The starting design was a 92-residue minibinder that laid two helices against a bacterial RelE/ParE family toxin from a type II toxin-antitoxin system.

Target: MQIEWGIRAIRDMRRLDARDRERVIAKIEQYAENPTSLARQVIALTDSPYRRLRVGQHRVIFATEHGEPATLVVLRVRHRREAYD

Starting design: NLPEGAKTMIYLLRQTLKNIKETLESFPRQLERLYRRLKGEGEEGEEPISEEEFRRRVKELVRDTIEKIKRLIAYAAEAIKIIIEIILKALQ

Predicted complex (target, then binder):
Amino acid sequence: MQIEWGIRAIRDMRRLDARDRERVIAKIEQYAENPTSLARQVIALTDSPYRRLRVGQHRVIFATEHGEPATLVVLRVRHRREAYD
Amino acid sequence: NLPEGAKTMIYLLRQTLKNIKETLESFPRQLERLYRRLKGEGEEGEEPISEEEFRRRVKELVRDTIEKIKRLIAYAAEAIKIIIEIILKALQ
């Protein structure tokens, strides 16, 4: 699966320290390689095409777009205390 | 050697550049696939399409490809801006 970082996700990543950025990148790469390996860390968001991946104290909002290859689109990287917690 | 914060943002830029490359490389494959369906030579499970449907789908493919490239370039520009800000701040 290809990984696309949207403009808001890029800006969200800037706000993280380098260690948290590395953790988010590693988890996103793991999910793109093998989605089932992180199934317990992922939930579908109600009434939307979006999903949420847990990465420590952060939540990654993403969607999957069909294609060859399919694309994992990272939309937001939020702290658990923000709008989703 | 670059500041550590810049390395992870450079990774994001490289991912975006890879996506641009893949989008551009995908266009001729998708166009050829549509043309084969027009000629009745589509892959298993693909219905032939009319000349009218072919023209419609080519227009959509071109539009969608151009819009995706524009989006990805904006993402790359944002990543570049952030990388420069990190590097310049490290020089203070």

The binder's first helix rested on a largely hydrophobic patch formed by target W5, I10, M13 and I25. Its second ran from the target strand carrying E4 to the helix carrying R11 and R14. All structures and changes in binding described here were computed, and none has been tested by experiment.

The first design combined L12F, K18R and R71A. Binder L12 had nestled into the hydrophobic patch, R71 had formed a salt bridge with target E4, and K18 had no consistent partner. The mutations were predicted to impair binding severely and were discarded. No reliable arrangement of the complex emerged, so crowding by phenylalanine and loss of the salt bridge remained only possible explanations.

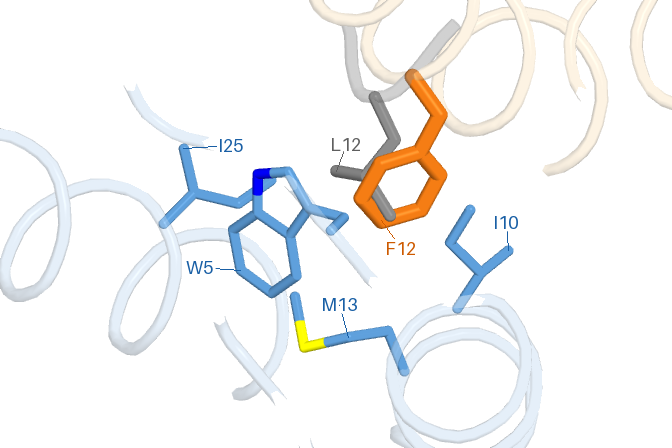
L12F beside target W5, I10, M13 and I25, with the old side chain gray, the new one orange and target residues blue. In every panel, a dashed line is a polar contact in that particular model; some don't hold up in repeat predictions, and the text doesn't count them.

In the first helix, E4S replaced a glutamate that lay against target A18, close to the negative charge of target E22. This was a far better predicted binder and became the working design. S4 hydrogen-bonded to target R21. The small, neutral side chain probably helped by keeping a polar contact while relieving repulsion.

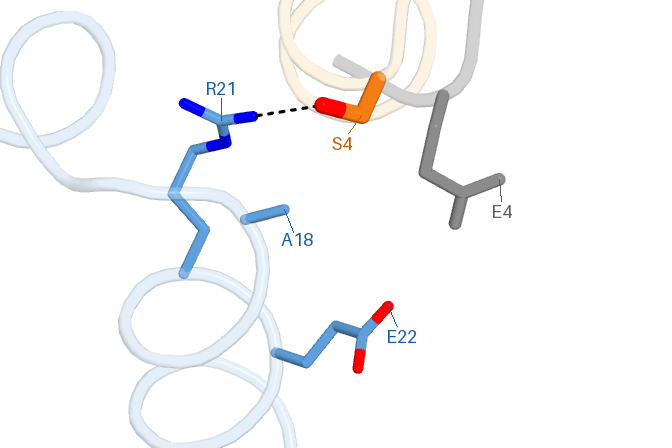
E4S with target A18, R21 and E22.

E78P, I82T and I86H altered the second helix. E78 had touched target I7 and paired with target R11, while I82 leaned on target R14 and I86 grazed it. The design was predicted to destabilize the complex greatly and was dropped. Its placement was uncertain, although proline, which interrupts helical hydrogen bonding, was a plausible culprit.

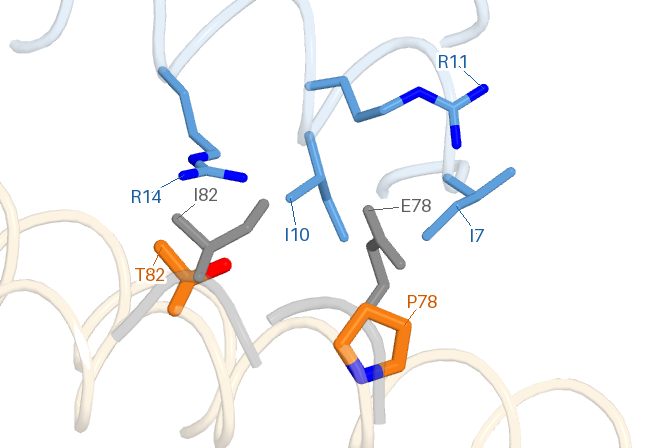
E78P and I82T with target I7, I10, R11 and R14.

Another design joined S4E, N19S and R71Y. S4 had bonded to target R21, N19 to target Q2 and the I3 backbone, and R71 to target E4. Predicted binding weakened sharply, and the working design stood. The model gave no dependable binding geometry, and with three polar links altered, none could be singled out.

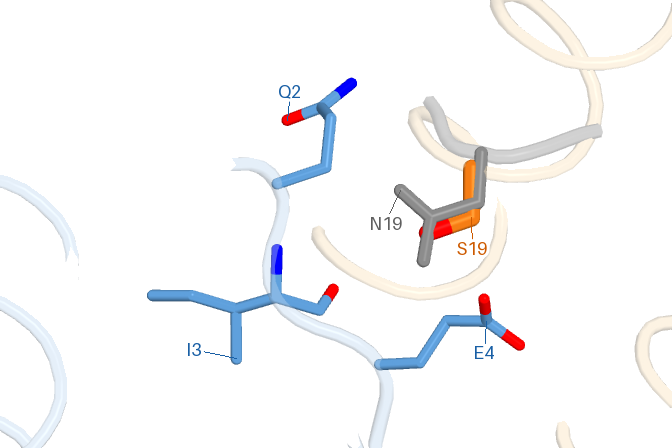
N19S with target Q2, I3 and E4.

R71K exchanged the arginine paired with target E4 for another positive residue. The result was far inferior by the score and was rejected. K71 found no lasting partner. The first helix gained packing on target I25 but lost hydrogen bonds to target R21 and Q2. Charge alone appeared insufficient, perhaps because the salt bridge needed arginine's reach and broad guanidinium group.

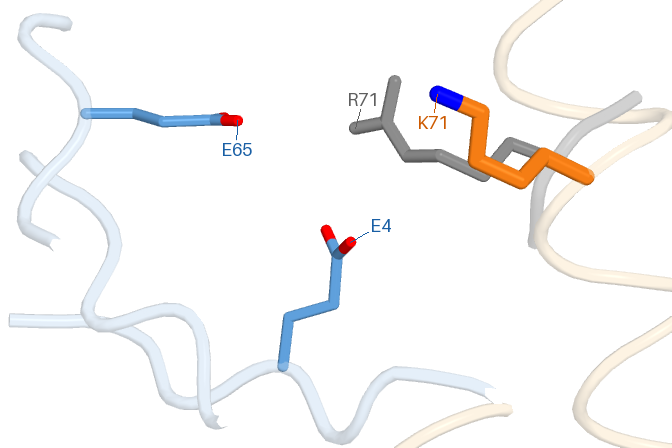
R71K with target E4 and E65.

S4G, L72E and E78W replaced, respectively, the partner of target R21, a leucine resting on target E4 and the partner of target R11. The combination was a much poorer predicted binder and was set aside. It could not be docked with confidence. Glutamate at 72 may have repelled target E4, and tryptophan could not preserve the salt bridge at 78.

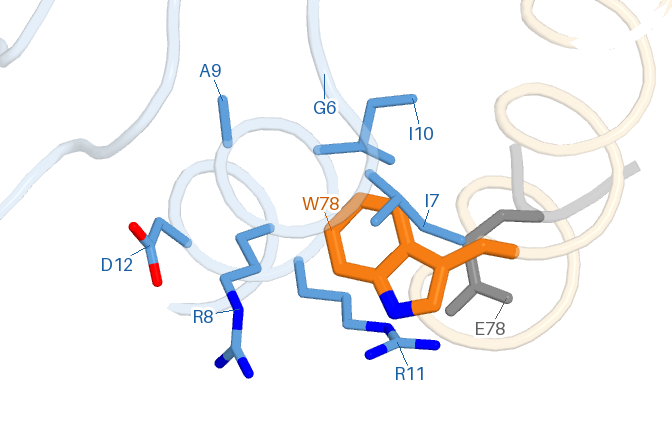
E78W, laid onto the earlier design's pose, with target G6, I7, R8, A9, I10, R11 and D12.

E78N alone changed the glutamate that met target I7 and R11. It was predicted to weaken binding greatly and was not kept. N78 only brushed target I7, I10 and R11, and new hydrogen bonds from binder S26 and K68 did not compensate. The site seemed to need glutamate's length for packing, its charge for pairing, or both.

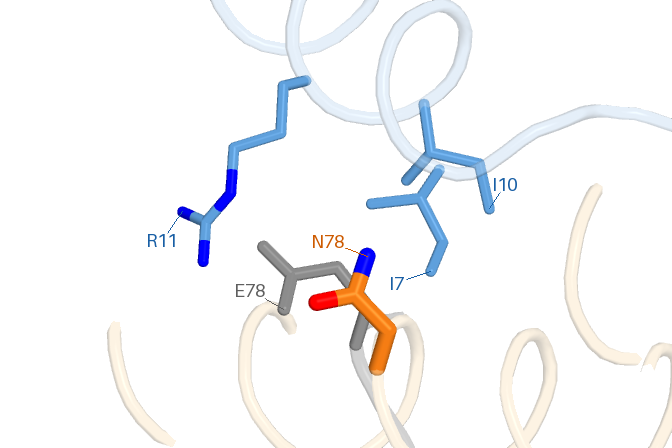
E78N with target I7, I10 and R11.

G5A, E32L and E67R involved residues with little direct role: G5 skimmed target R21, and the others had no regular contact. Together they were predicted to improve binding, and this became the working design. The new side chains were no more engaged, but binder K68 gained a hydrogen bond to target Q2, and R71 an additional salt bridge to target E65. Alanine may have steadied the helix, though the contacts did not reveal which mutation helped.

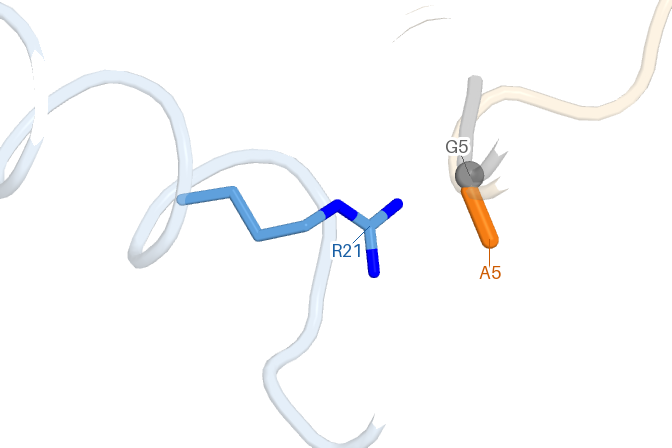
G5A with target R21.

R33Y, L72M and E78Q came next. R33 had paired with target E68, L72 had rested on target E4, and E78 had paired with target R11. The design was inferior by the score and was abandoned. Y33 disengaged and M72 hardly reached target E4. Q78 still lay against target I7 and R11 but lacked the charge for a salt bridge. The loss of two ion pairs probably contributed.

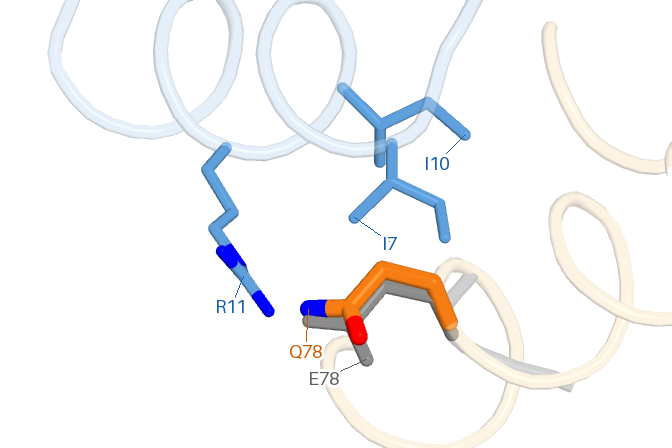
E78Q with target I7, I10 and R11.

Y11D was accompanied by T23S and E85D. Y11 had covered target I25 and hydrogen-bonded to target E29, E85 had paired with target R14, and T23 had no steady contact. These mutations were predicted to impair binding and were not adopted. D85 kept its salt bridge, but D11 lost both of tyrosine's contacts, and binder K89 now approached the like charge of target R14. A short acid was probably ill suited to a site between a hydrophobic residue and another acid.

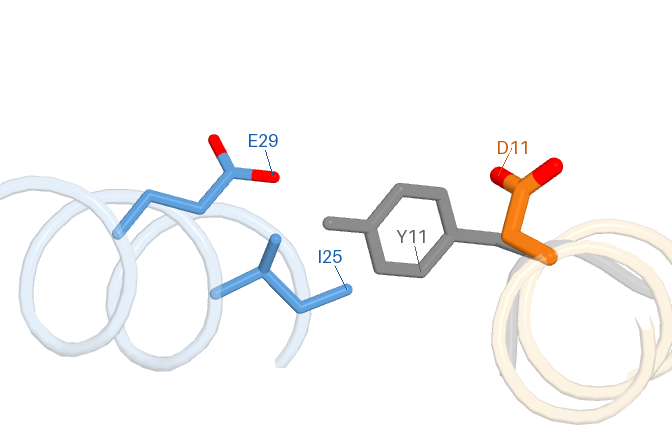
Y11D with target I25 and E29.

Y11K, Q15F and R71N replaced the same tyrosine, a glutamine lightly touching target I3, W5 and E29, and the arginine bridging target E4 and E65. The modeled complex was strongly destabilized, so the working design was retained. F15 packed against all three of its neighbors, but K11 only grazed target E22 and I25, and N71 lost both salt bridges. The added packing apparently could not offset those losses.

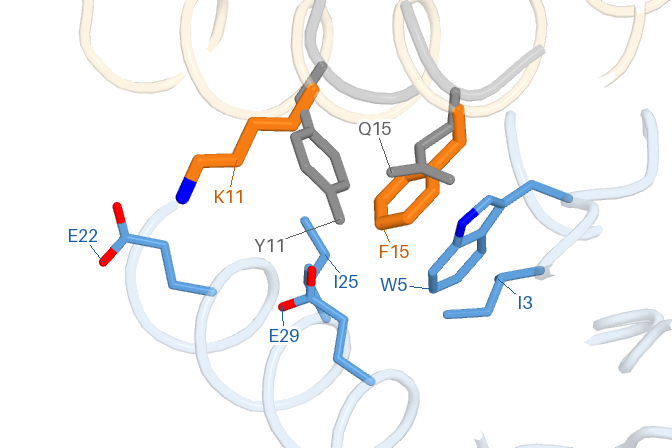
Q15F and Y11K with target I3, W5, E22, I25 and E29.

Y11W, Q30K and I86W changed the tyrosine at target I25 and E29, an unengaged glutamine and an isoleucine at the edge of target R14. This proved a far poorer predicted binder and was discarded. W11 lay against target W5 and I25, K30 bonded to the target E68 backbone, and W86 rested on target R14. The hydrogen bond to target E29 was gone, which may have mattered, but the contacts did not explain so large a decline.

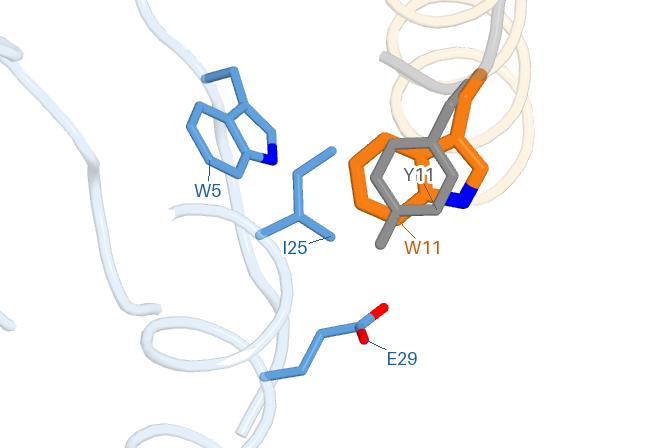
Y11W with target W5, I25 and E29.

Y75Q, A79L and K89A revisited the second helix. Y75 had spanned target E4, W5, G6 and I7, A79 had scarcely reached target I10, and K89 had no stable partner. The mutations were predicted to strengthen binding and were carried into the working design. Q75 hydrogen-bonded to target E4 while packing along that stretch and on target I10, which L79 also covered. Binder Q15 gained a bond to target E29, although L12 lost contact with target I10 and M13. A polar group facing the acid and a larger hydrophobic group facing the isoleucine may both have helped.

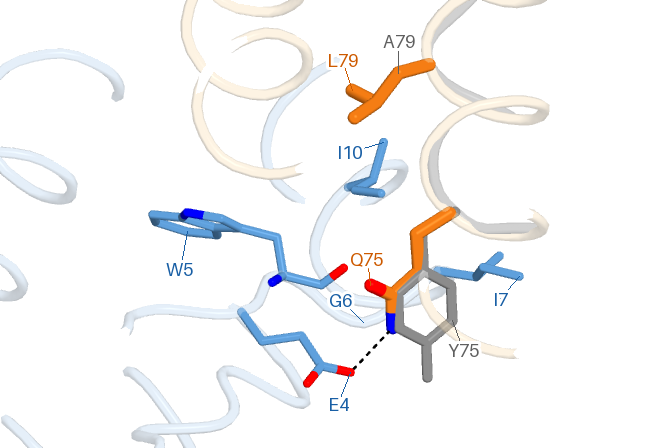
Y75Q and A79L with target E4, W5, G6, I7 and I10.

Q15N, R71N and L79R followed. Q15 had bonded to target W5 and E29, R71 had bridged target E4 and E65, and L79 had covered target I10. The design was much inferior by the score and was rejected. N15 switched to the target I3 backbone, while R79 stayed on target I10 and bonded to the W5 backbone. N71 made no lasting contact. Although binder K68 now paired with target E4, losing the arginine at 71 was again a likely cost.

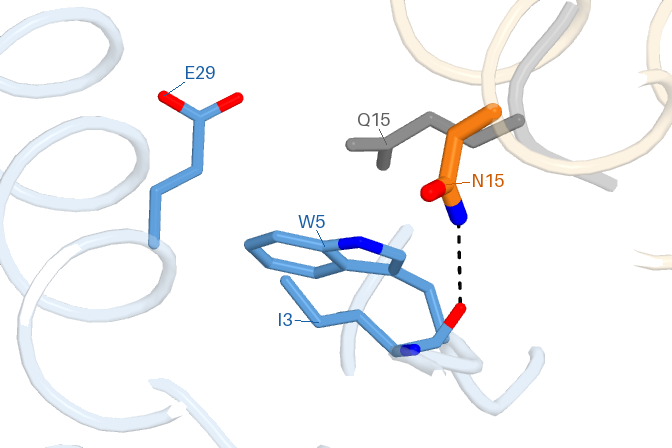
Q15N with target I3, W5 and E29.

S26A removed a hydroxyl that had bonded to the backbone of target E68. Predicted binding was essentially unchanged, and the serine was kept. A26 had no consistent contact, suggesting that this bond to a loop contributed little.

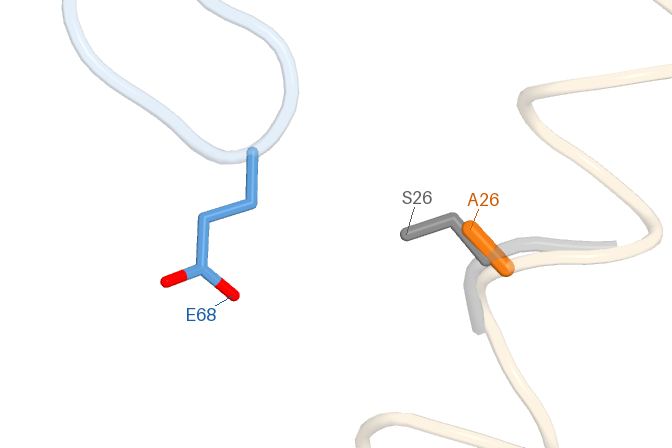
S26A with target E68.

S4E, A5E and T8V changed three residues around target R21, to which S4 and T8 had hydrogen-bonded and which A5 had brushed. The design was about equal by the score and did not replace the working design. Binder E4 formed a salt bridge with target R21, E5 formed one with target R14, and V8 kept the packing on target R21. These gains may have balanced the lost hydrogen bonds, including that from binder Q15 to target E29. The cost of glutamate at position 4 thus seemed to depend on its neighbors.

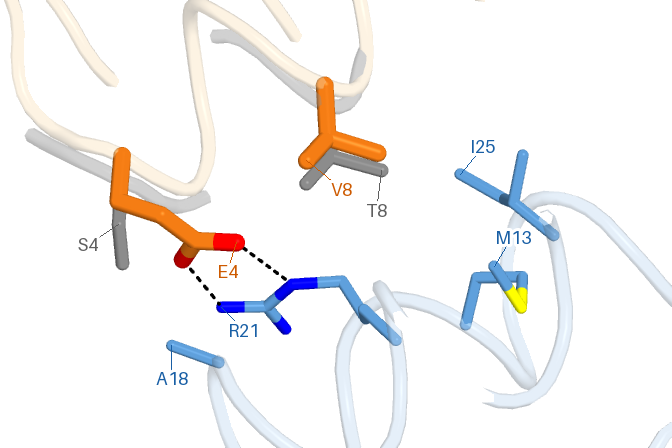
T8V and S4E with target M13, A18, R21 and I25.

The best design overall carried E4S, G5A, E32L, E67R, Y75Q, A79L and K89A. It was a far better predicted binder than the starting design, with a confidently modeled interface.

Final design: NLPSAAKTMIYLLRQTLKNIKETLESFPRQLLRLYRRLKGEGEEGEEPISEEEFRRRVKELVRDTIRKIKRLIAQAAELIKIIIEIILAALQ

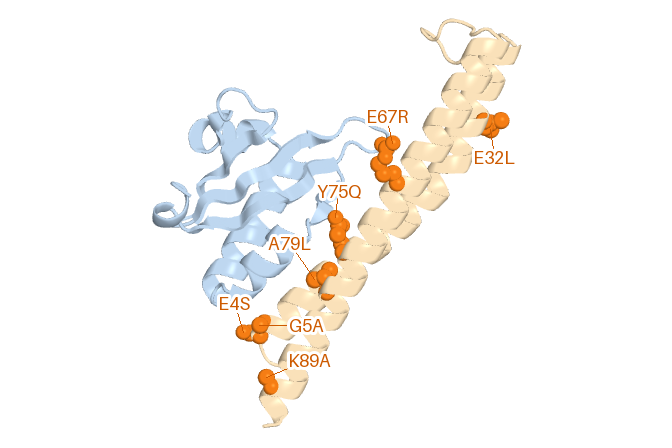
The final complex, with the target pale blue, the binder pale orange and side chains that differ from the start as orange spheres.

For this target, the predictions favored long, complementary charges on the binder's second helix: arginine at 71 facing target E4 and E65, and glutamate at 78 facing target R11. Even lysine at 71 or asparagine at 78 was costly. On the first helix, they favored a small polar residue at 4 beside target R21, although glutamate was tolerated when positions 5 and 8 also changed.

Evidence from combined mutations supported tyrosine at 11 for target I25 and E29, leucine at 12 and glutamine at 15 for target W5, glutamine at 75 for target E4, and leucine at 79 for target I10. The hydrogen bond from position 26 appeared dispensable. The predictions argued against proline within the second helix, an acid facing target E4, and trading established salt bridges or tyrosine's hydrogen bond for extra bulk.